# Mutating a nanobody against translation initiation factor IF-2

The target is translation initiation factor IF-2 from Cyanophyceae, possibly a single domain of it.

Target sequence: MTESDNQVPELIMVEGVIKRSQIGVGTWTLVGMGRTMEIFRAKPQEILQEGLRVRVTGRIRTDVMTAAMVGPVFEIESFQILK

Starting nanobody, numbered sequentially along the chain: QVQLQESGGGLVAAGGSLRLSCAASGNTFSINRMGWYRQAPGKERELVASINLSGRTDYADSVKGRFTISRDNAKNTVYLAMASLKPEDTAVYYCAARTVPSYSSSGRYSPTRDYWGQGTQVTVSS

Predicted starting complex, target first:
Amino acid sequence: MTESDNQVPELIMVEGVIKRSQIGVGTWTLVGMGRTMEIFRAKPQEILQEGLRVRVTGRIRTDVMTAAMVGPVFEIESFQILK
Amino acid sequence: QVQLQESGGGLVAAGGSLRLSCAASGNTFSINRMGWYRQAPGKERELVASINLSGRTDYADSVKGRFTISRDNAKNTVYLAMASLKPEDTAVYYCAARTVPSYSSSGRYSPTRDYWGQGTQVTVSS
Repeated sequence: MTESDNQVPELIMVEGVIKRSQIGVGTWTLVGMGRTMEIFRAKPQEILQEGLRVRVTGRIRTDVMTAAMVGPVFEIESFQILK
Repeated sequence: QVQLQESGGGLVAAGGSLRLSCAASGNTFSINRMGWYRQAPGKERELVASINLSGRTDYADSVKGRFTISRDNAKNTVYLAMASLKPEDTAVYYCAARTVPSYSSSGRYSPTRDYWGQGTQVTVSS
């Protein structure tokens, strides 16, 4: 494995629940890791459901600021819906 | 937690071709990088080829242009197409997978882990 991965946010997997924040016009969030994270950029339509349980692989973006400011920003690369 | 099953090894004449397969099972969602390593008698294990979820590949210089790694993410299977085989390619080939750190719904953390197959012998006769 190469050290080049240290220059981008580490790819992680998070099991959590999709929630819609009431801040602003409503923001989709991932509740996992004991915290609420804003889902950033690609928001797959399949997961835009309040209460949906998911596994997501992606990156926590500390270099991104959004208007909603609900918490850390999570950029999803892949997902799996859980039952 | 992850099991890797290799197939496709065997005896082949120099100049020939083989295709190795490695299927991952178990907790496969967290796998990011898969690849092939090889170890010849008396030598250290070396990377042959690897591929991540996005399709980025790395190859050892000794196999560039002759070997191609590919991946079917839906089947959690990685393939190594080996062409123009040489006696020097004779080795046990090991499938490997590397996971990303993960957090369960209860917050339980699992670190990056490496998983290895049992290996499959490739023998290239002159």

All structures and binding effects described here are computer predictions, not laboratory measurements.

## Step 1: Arg33 to Thr

The starting nanobody is the first reference, the design to beat. Its Arg33, in the CDR1 loop, becomes a small, neutral Thr. The reference has no reliable placement on the target, so what Arg33 touches is unknown. The mutation is predicted to be harmful and is dropped. The variant cannot be placed either, leaving no contacts to explain why.

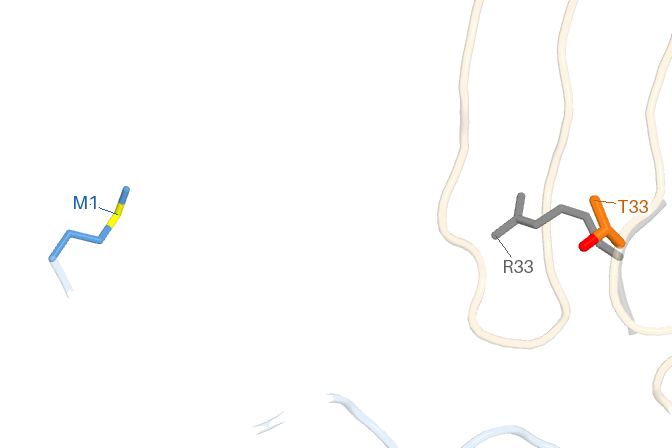
Binder Arg33 (gray) to Thr (orange), with target Met1 (blue). Only one of the repeated predictions is pictured each time, with dashes for its possible hydrogen bonds; the text follows the consensus of the predictions, so the two can differ.

## Step 2: Tyr103 to Thr

In CDR3, Thr replaces the aromatic Tyr103, whose partners are likewise unknown. This too is predicted to be harmful, and Tyr stays. With the binding arrangement still uncertain, the cause is unclear.

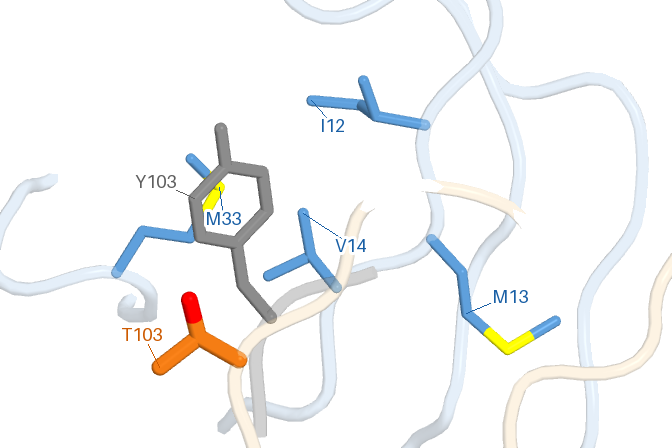
Binder Tyr103 to Thr, with target Ile12, Met13, Val14 and Met33.

## Step 3: Leu53 to Arg and Pro101 to Ala

Leu53 in CDR2 becomes Arg, and Pro101 in CDR3 becomes Ala. Neither old residue has dependable contacts. The pair is predicted to be helpful and makes the new reference.

Arg53 forms a salt bridge with target Glu77 and a hydrogen bond to target Ser78, while Ala101 hydrogen-bonds to target Met13, backbone to backbone. Arg supplies a complementary charge, and Ala has the backbone NH that proline lacks. Either or both could account for the gain.

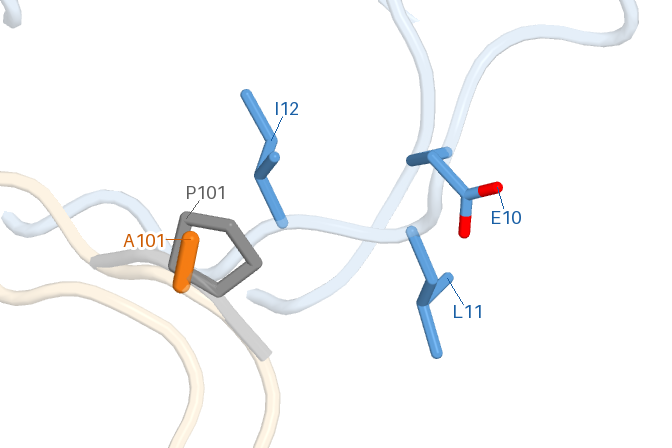
Binder Pro101 to Ala, with target Glu10, Leu11 and Ile12.

## Step 4: Ala101 to Gly

Ala101, bonded to the backbone of target Met13, loses its methyl group. The change is predicted to be harmless but brings no gain, so Ala remains. Gly makes the same hydrogen bond, suggesting that the main chain is what matters here.

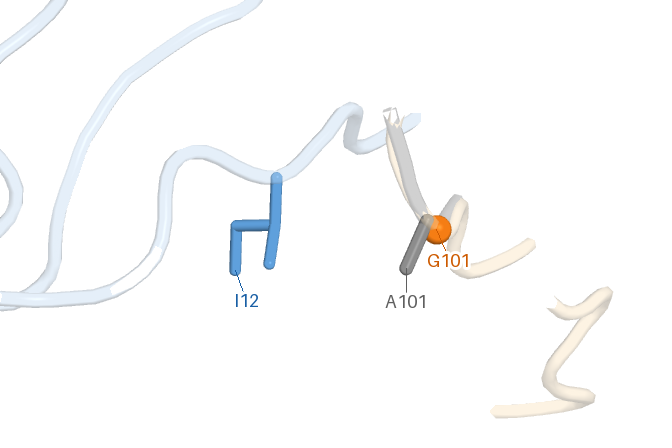
Binder Ala101 to Gly, with target Ile12.

## Step 5: Phe29 to Ser

Phe29 in CDR1 rests against the target's strands at Met13, Arg55, Val56, Thr57, Ser78, Phe79 and Gln80. Swapping it for Ser is predicted to be very harmful, and the reference stands. The nanobody no longer has a clear placement, probably because a small polar group cannot cover the surface that the ring does.

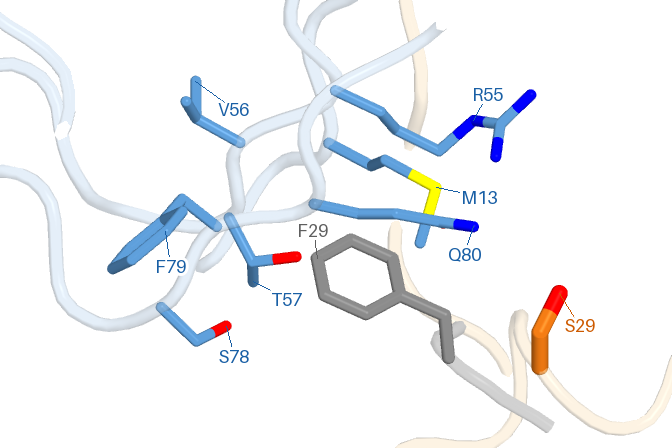
Binder Phe29 to Ser, with target Met13, Arg55 through Thr57 and Ser78 through Gln80.

## Step 6: Tyr103 to Val

Val replaces Tyr103, which in the current reference lies against target Ile12 and Met33 and shares backbone hydrogen bonds with target Met13 and Glu15. Predicted to be strongly harmful, the mutation is discarded. The modelled complex becomes uncertain. Val is hydrophobic and suits strands, but likely lacks the ring's reach.

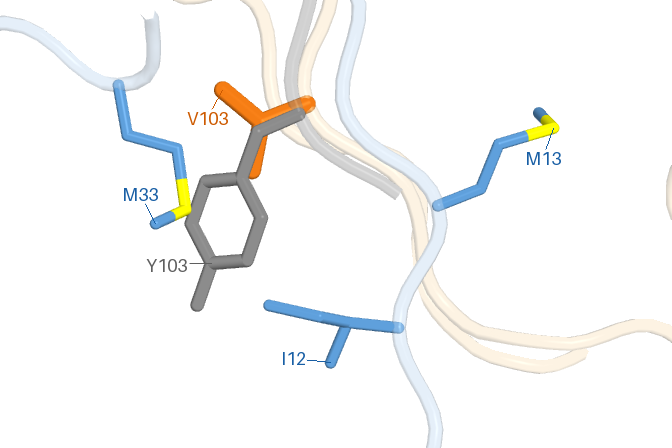
Binder Tyr103 to Val, with target Ile12, Met13 and Met33.

## Step 7: Phe29 to Leu

Leu, also hydrophobic, takes the place of Phe29 on the patch around target Val56 and Phe79. The swap is predicted to be very harmful, so Phe stays. No trustworthy arrangement emerges, which suggests that the patch needs a broad, flat side chain as well as a greasy one.

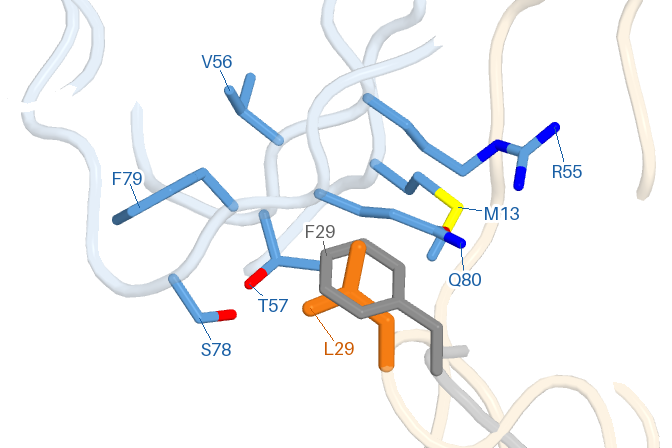
Binder Phe29 to Leu, with target residues including Met13, Val56 and Phe79.

## Step 8: Phe29 to Arg and Ser102 to Ala

Phe29, whose target partners include Arg55, becomes Arg. In CDR3, Ser102, which leans on target Met13, becomes Ala. Together they are predicted to be severely harmful, and neither is kept. The nanobody's position is now unresolved. A positive charge beside target Arg55 may be unfavorable, though the two effects cannot be separated.

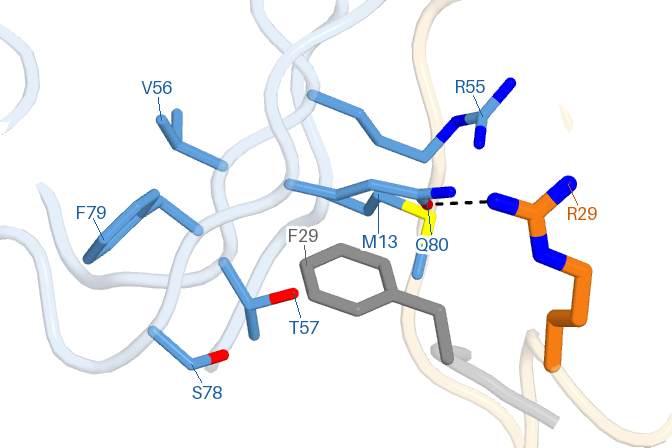
Binder Phe29 to Arg, with target residues including Met13, Arg55 and Phe79.

## Step 9: Phe29 to Gly

Gly at binder position 29 removes the ring that spans target Met13, Val56, Phe79 and their neighbors. This is predicted to be highly harmful, and the reference is unchanged. The variant finds no definite site, presumably because extra flexibility cannot replace the missing packing.

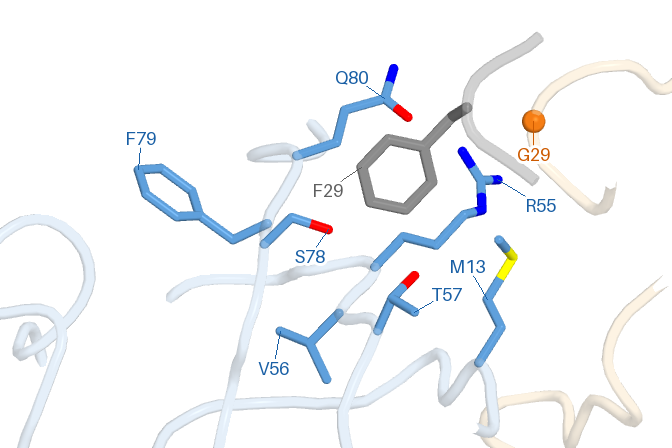
Binder Phe29 to Gly, with target residues including Met13, Val56 and Phe79.

## Step 10: Tyr103 to Asn and Ser105 to His

Within CDR3, Asn replaces Tyr103, the partner of target Ile12 and Met33, and His replaces Ser105, which only grazes target Glu15. The combination is predicted to be very harmful and is set aside. Its contacts cannot be assigned with confidence. Loss of the ring would fit step 6, but His105 may contribute.

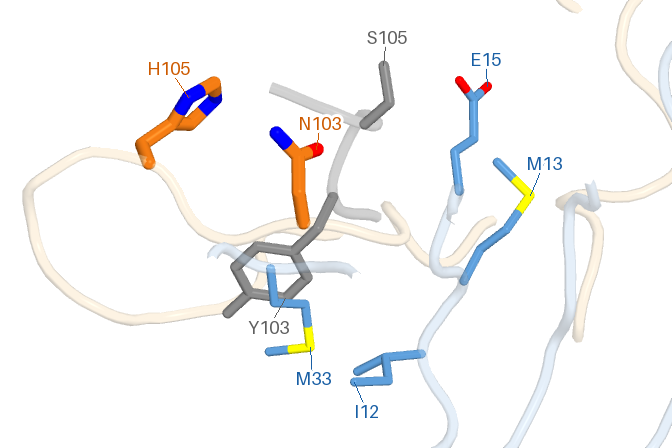
Binder Tyr103 to Asn and Ser105 to His, laid onto the earlier design's pose, with target Ile12, Met13, Glu15 and Met33.

## Step 11: Ser104 to Gln

Ser104 in CDR3, only lightly in contact with target Glu15, becomes Gln. The mutation is predicted to be very helpful and joins the reference.

Gln104 settles against Glu15, and binder Ser105 now hydrogen-bonds to that glutamate, partly through backbone atoms. In CDR1, Asn32 gains packing on target Leu11, while Ser30 eases off target Met13. The longer side chain probably reaches surface that Ser cannot and steadies its neighbor.

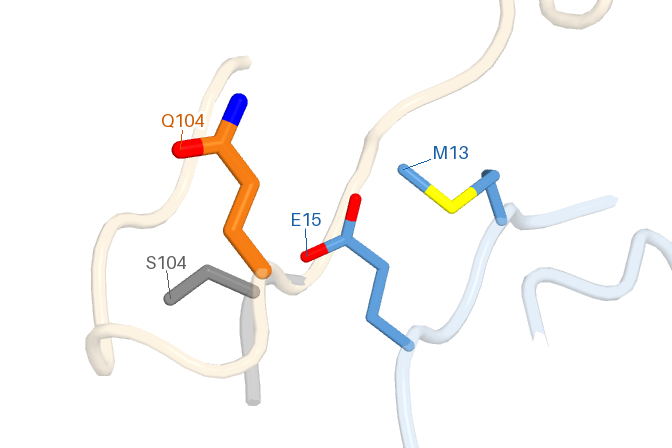
Binder Ser104 to Gln, with target Met13 and Glu15.

## Step 12: Tyr103 to Leu

Binder Tyr103 now touches target Val14 as well as Ile12 and Met33. Leu in its place is predicted to be strongly harmful, so Tyr is retained. The docking becomes unreliable, implying that even a sizable hydrophobic side chain cannot mimic tyrosine's shape.

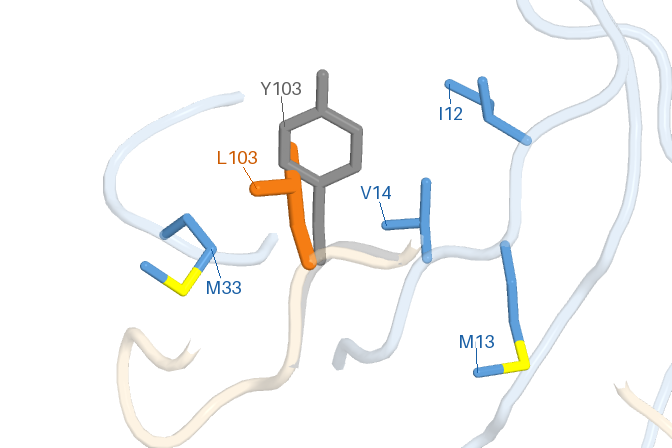
Binder Tyr103 to Leu, with target Ile12, Met13, Val14 and Met33.

## Step 13: Val100 to Pro

Pro replaces Val100, a CDR3 residue nestled against target Leu11, Ile12 and Met13. The change is predicted to be very harmful and is dropped. Pro keeps Ile12 and Met13 but loses Leu11. Elsewhere, binder Phe29 loses target Val56 and Thr57, and binder Arg53 loses its salt bridge. Proline's constrained backbone may shift how the whole nanobody sits.

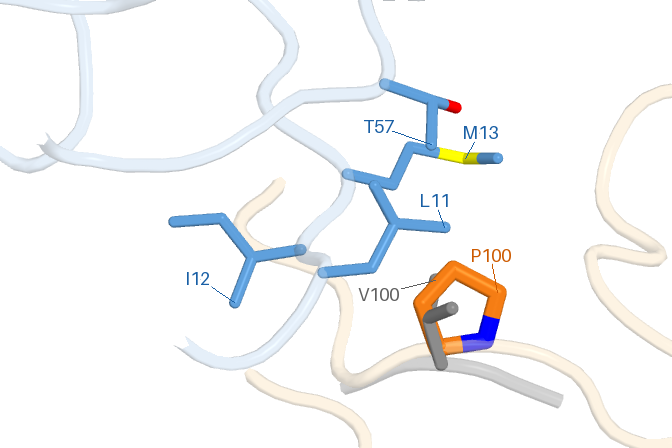
Binder Val100 to Pro, with target Leu11, Ile12, Met13 and Thr57.

## Step 14: Gln104 to Tyr

Gln104, lying against target Glu15, becomes Tyr. This is predicted to be helpful, and the variant takes over as the reference. Tyr104 touches target Met13 as well as Glu15, so the gain plausibly comes from the ring's wider packing surface.

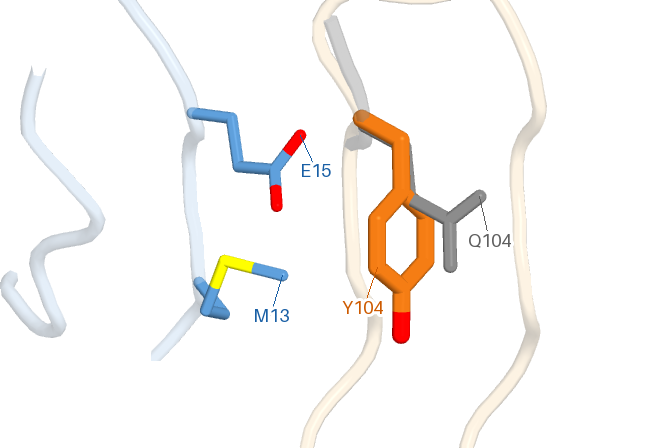
Binder Gln104 to Tyr, with target Met13 and Glu15.

## Step 15: Ser30 to Asn and Asp114 to Gly

Ser30 in CDR1 becomes Asn, and Asp114 in CDR3 becomes Gly. The old residues merely brush target Met13 and Met1, respectively. The pair is predicted to be highly harmful, and both are left behind. Asn30 still skims Met13, while Gly114 has no lasting target contact. These small differences do not explain so large a loss.

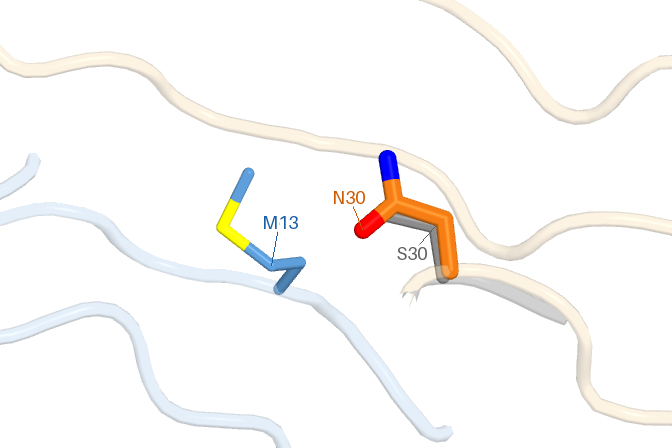
Binder Ser30 to Asn, with target Met13.

## Step 16: Tyr104 to Thr

Thr replaces Tyr104, which covers target Met13 and Glu15. The swap is predicted to be very harmful, so Tyr stays. Thr104 trades that packing for a backbone hydrogen bond with target Met33, and binder Ser105 loses its bonds to Glu15. A short side chain seems to let this stretch slip out of alignment.

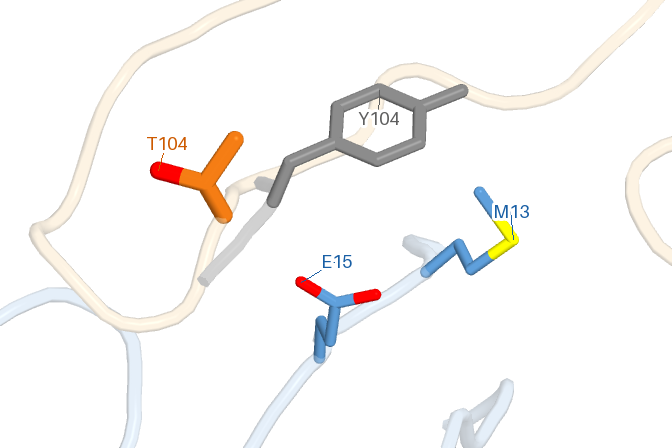
Binder Tyr104 to Thr, with target Met13 and Glu15.

## Step 17: Thr112 to Pro

Thr112, late in CDR3 and in glancing contact with target Glu10, becomes Pro. Predicted to be helpful, the mutation enters the reference. Pro112 touches Glu10 just as faintly, so contacts do not explain the gain. It might stiffen the loop in a useful shape.

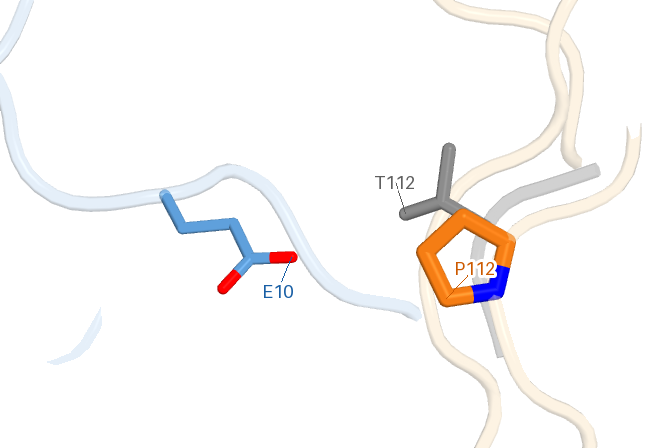
Binder Thr112 to Pro, with target Glu10.

## Step 18: Tyr103 to Lys

Lys replaces Tyr103 against target Ile12, Val14 and Met33. This is predicted to be severely harmful, and the reference holds. Lys preserves the backbone bonds to target Met13 and Glu15 and still meets Met33, but loses Ile12 and Val14. A flexible, charged chain appears to suit this hydrophobic patch poorly, even with the backbone paired.

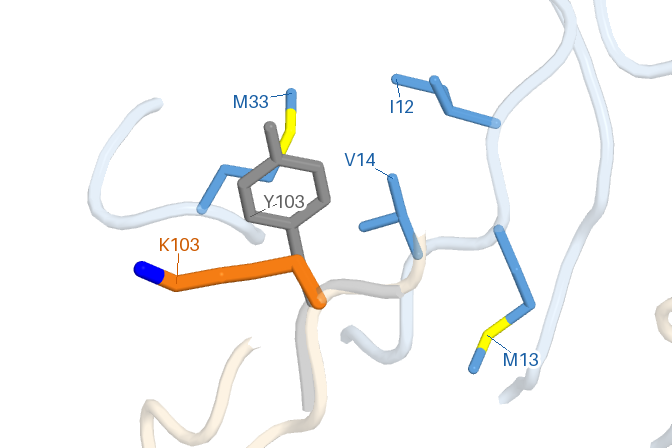
Binder Tyr103 to Lys, with target Ile12, Met13, Val14 and Met33.

## Step 19: Tyr104 to Phe

Changing Tyr104 to Phe removes the hydroxyl from the ring that sits on target Met13 and Glu15. The mutation is predicted to be harmless, with no real advantage, and Tyr remains. Phe keeps the same partners, so the hydroxyl is probably dispensable.

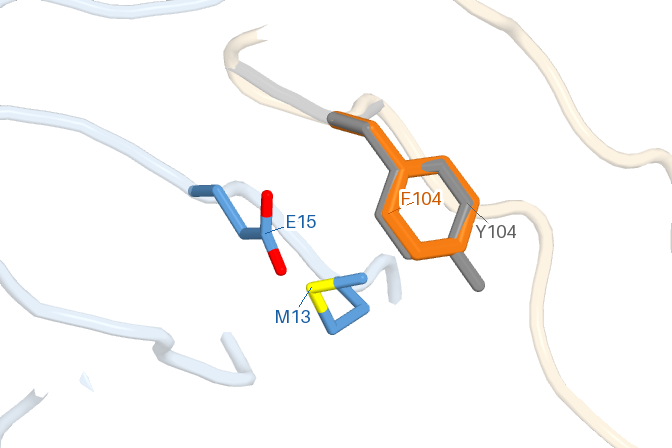
Binder Tyr104 to Phe, with target Met13 and Glu15.

## The best design

The best design is the reference from step 17, predicted to bind far better than the start and with a confidently modelled interface. It carries Leu53 to Arg, Pro101 to Ala, Ser104 to Tyr and Thr112 to Pro.

Final sequence: QVQLQESGGGLVAAGGSLRLSCAASGNTFSINRMGWYRQAPGKERELVASINRSGRTDYADSVKGRFTISRDNAKNTVYLAMASLKPEDTAVYYCAARTVASYYSSGRYSPPRDYWGQGTQVTVSS

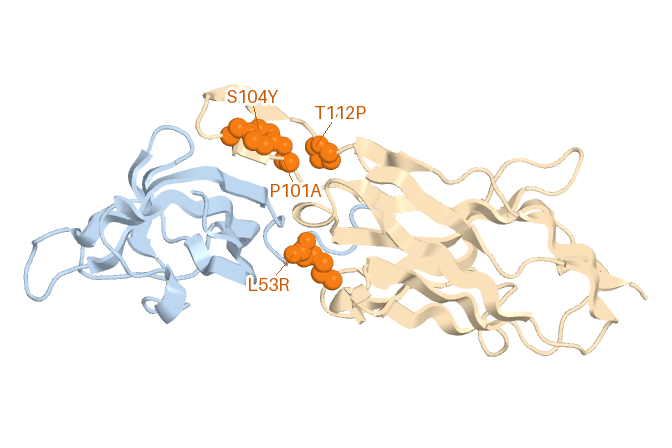
The final complex, with the target in pale blue, the binder in pale orange and the side chains that differ from the start as orange spheres.

## What this target wants from a binder

The predictions favor a CDR3 whose backbone pairs with the target strand at Met13 and Glu15, supported by aromatic packing. Binder Phe29 covers the patch around target Val56 and Phe79, and binder Tyr103 covers target Ile12, Val14 and Met33. Every replacement tried at either position is predicted to be harmful, even Leu, although no other aromatic was tested there.

Binder position 104 does best with Tyr or Phe against target Met13 and Glu15. Val suits position 100, and Ala or Gly serves at 101. Binder Arg53 complements target Glu77, though its benefit was never separated from that of Ala101.

The predictions argue against small, aliphatic or charged residues at binder positions 29 and 103, short side chains at 104, and Asn30 combined with Gly114. Proline depends on location: it is favored at 112, on the fringe of the interface, but best avoided at 100 and perhaps 101, where the nanobody runs along the target's strand.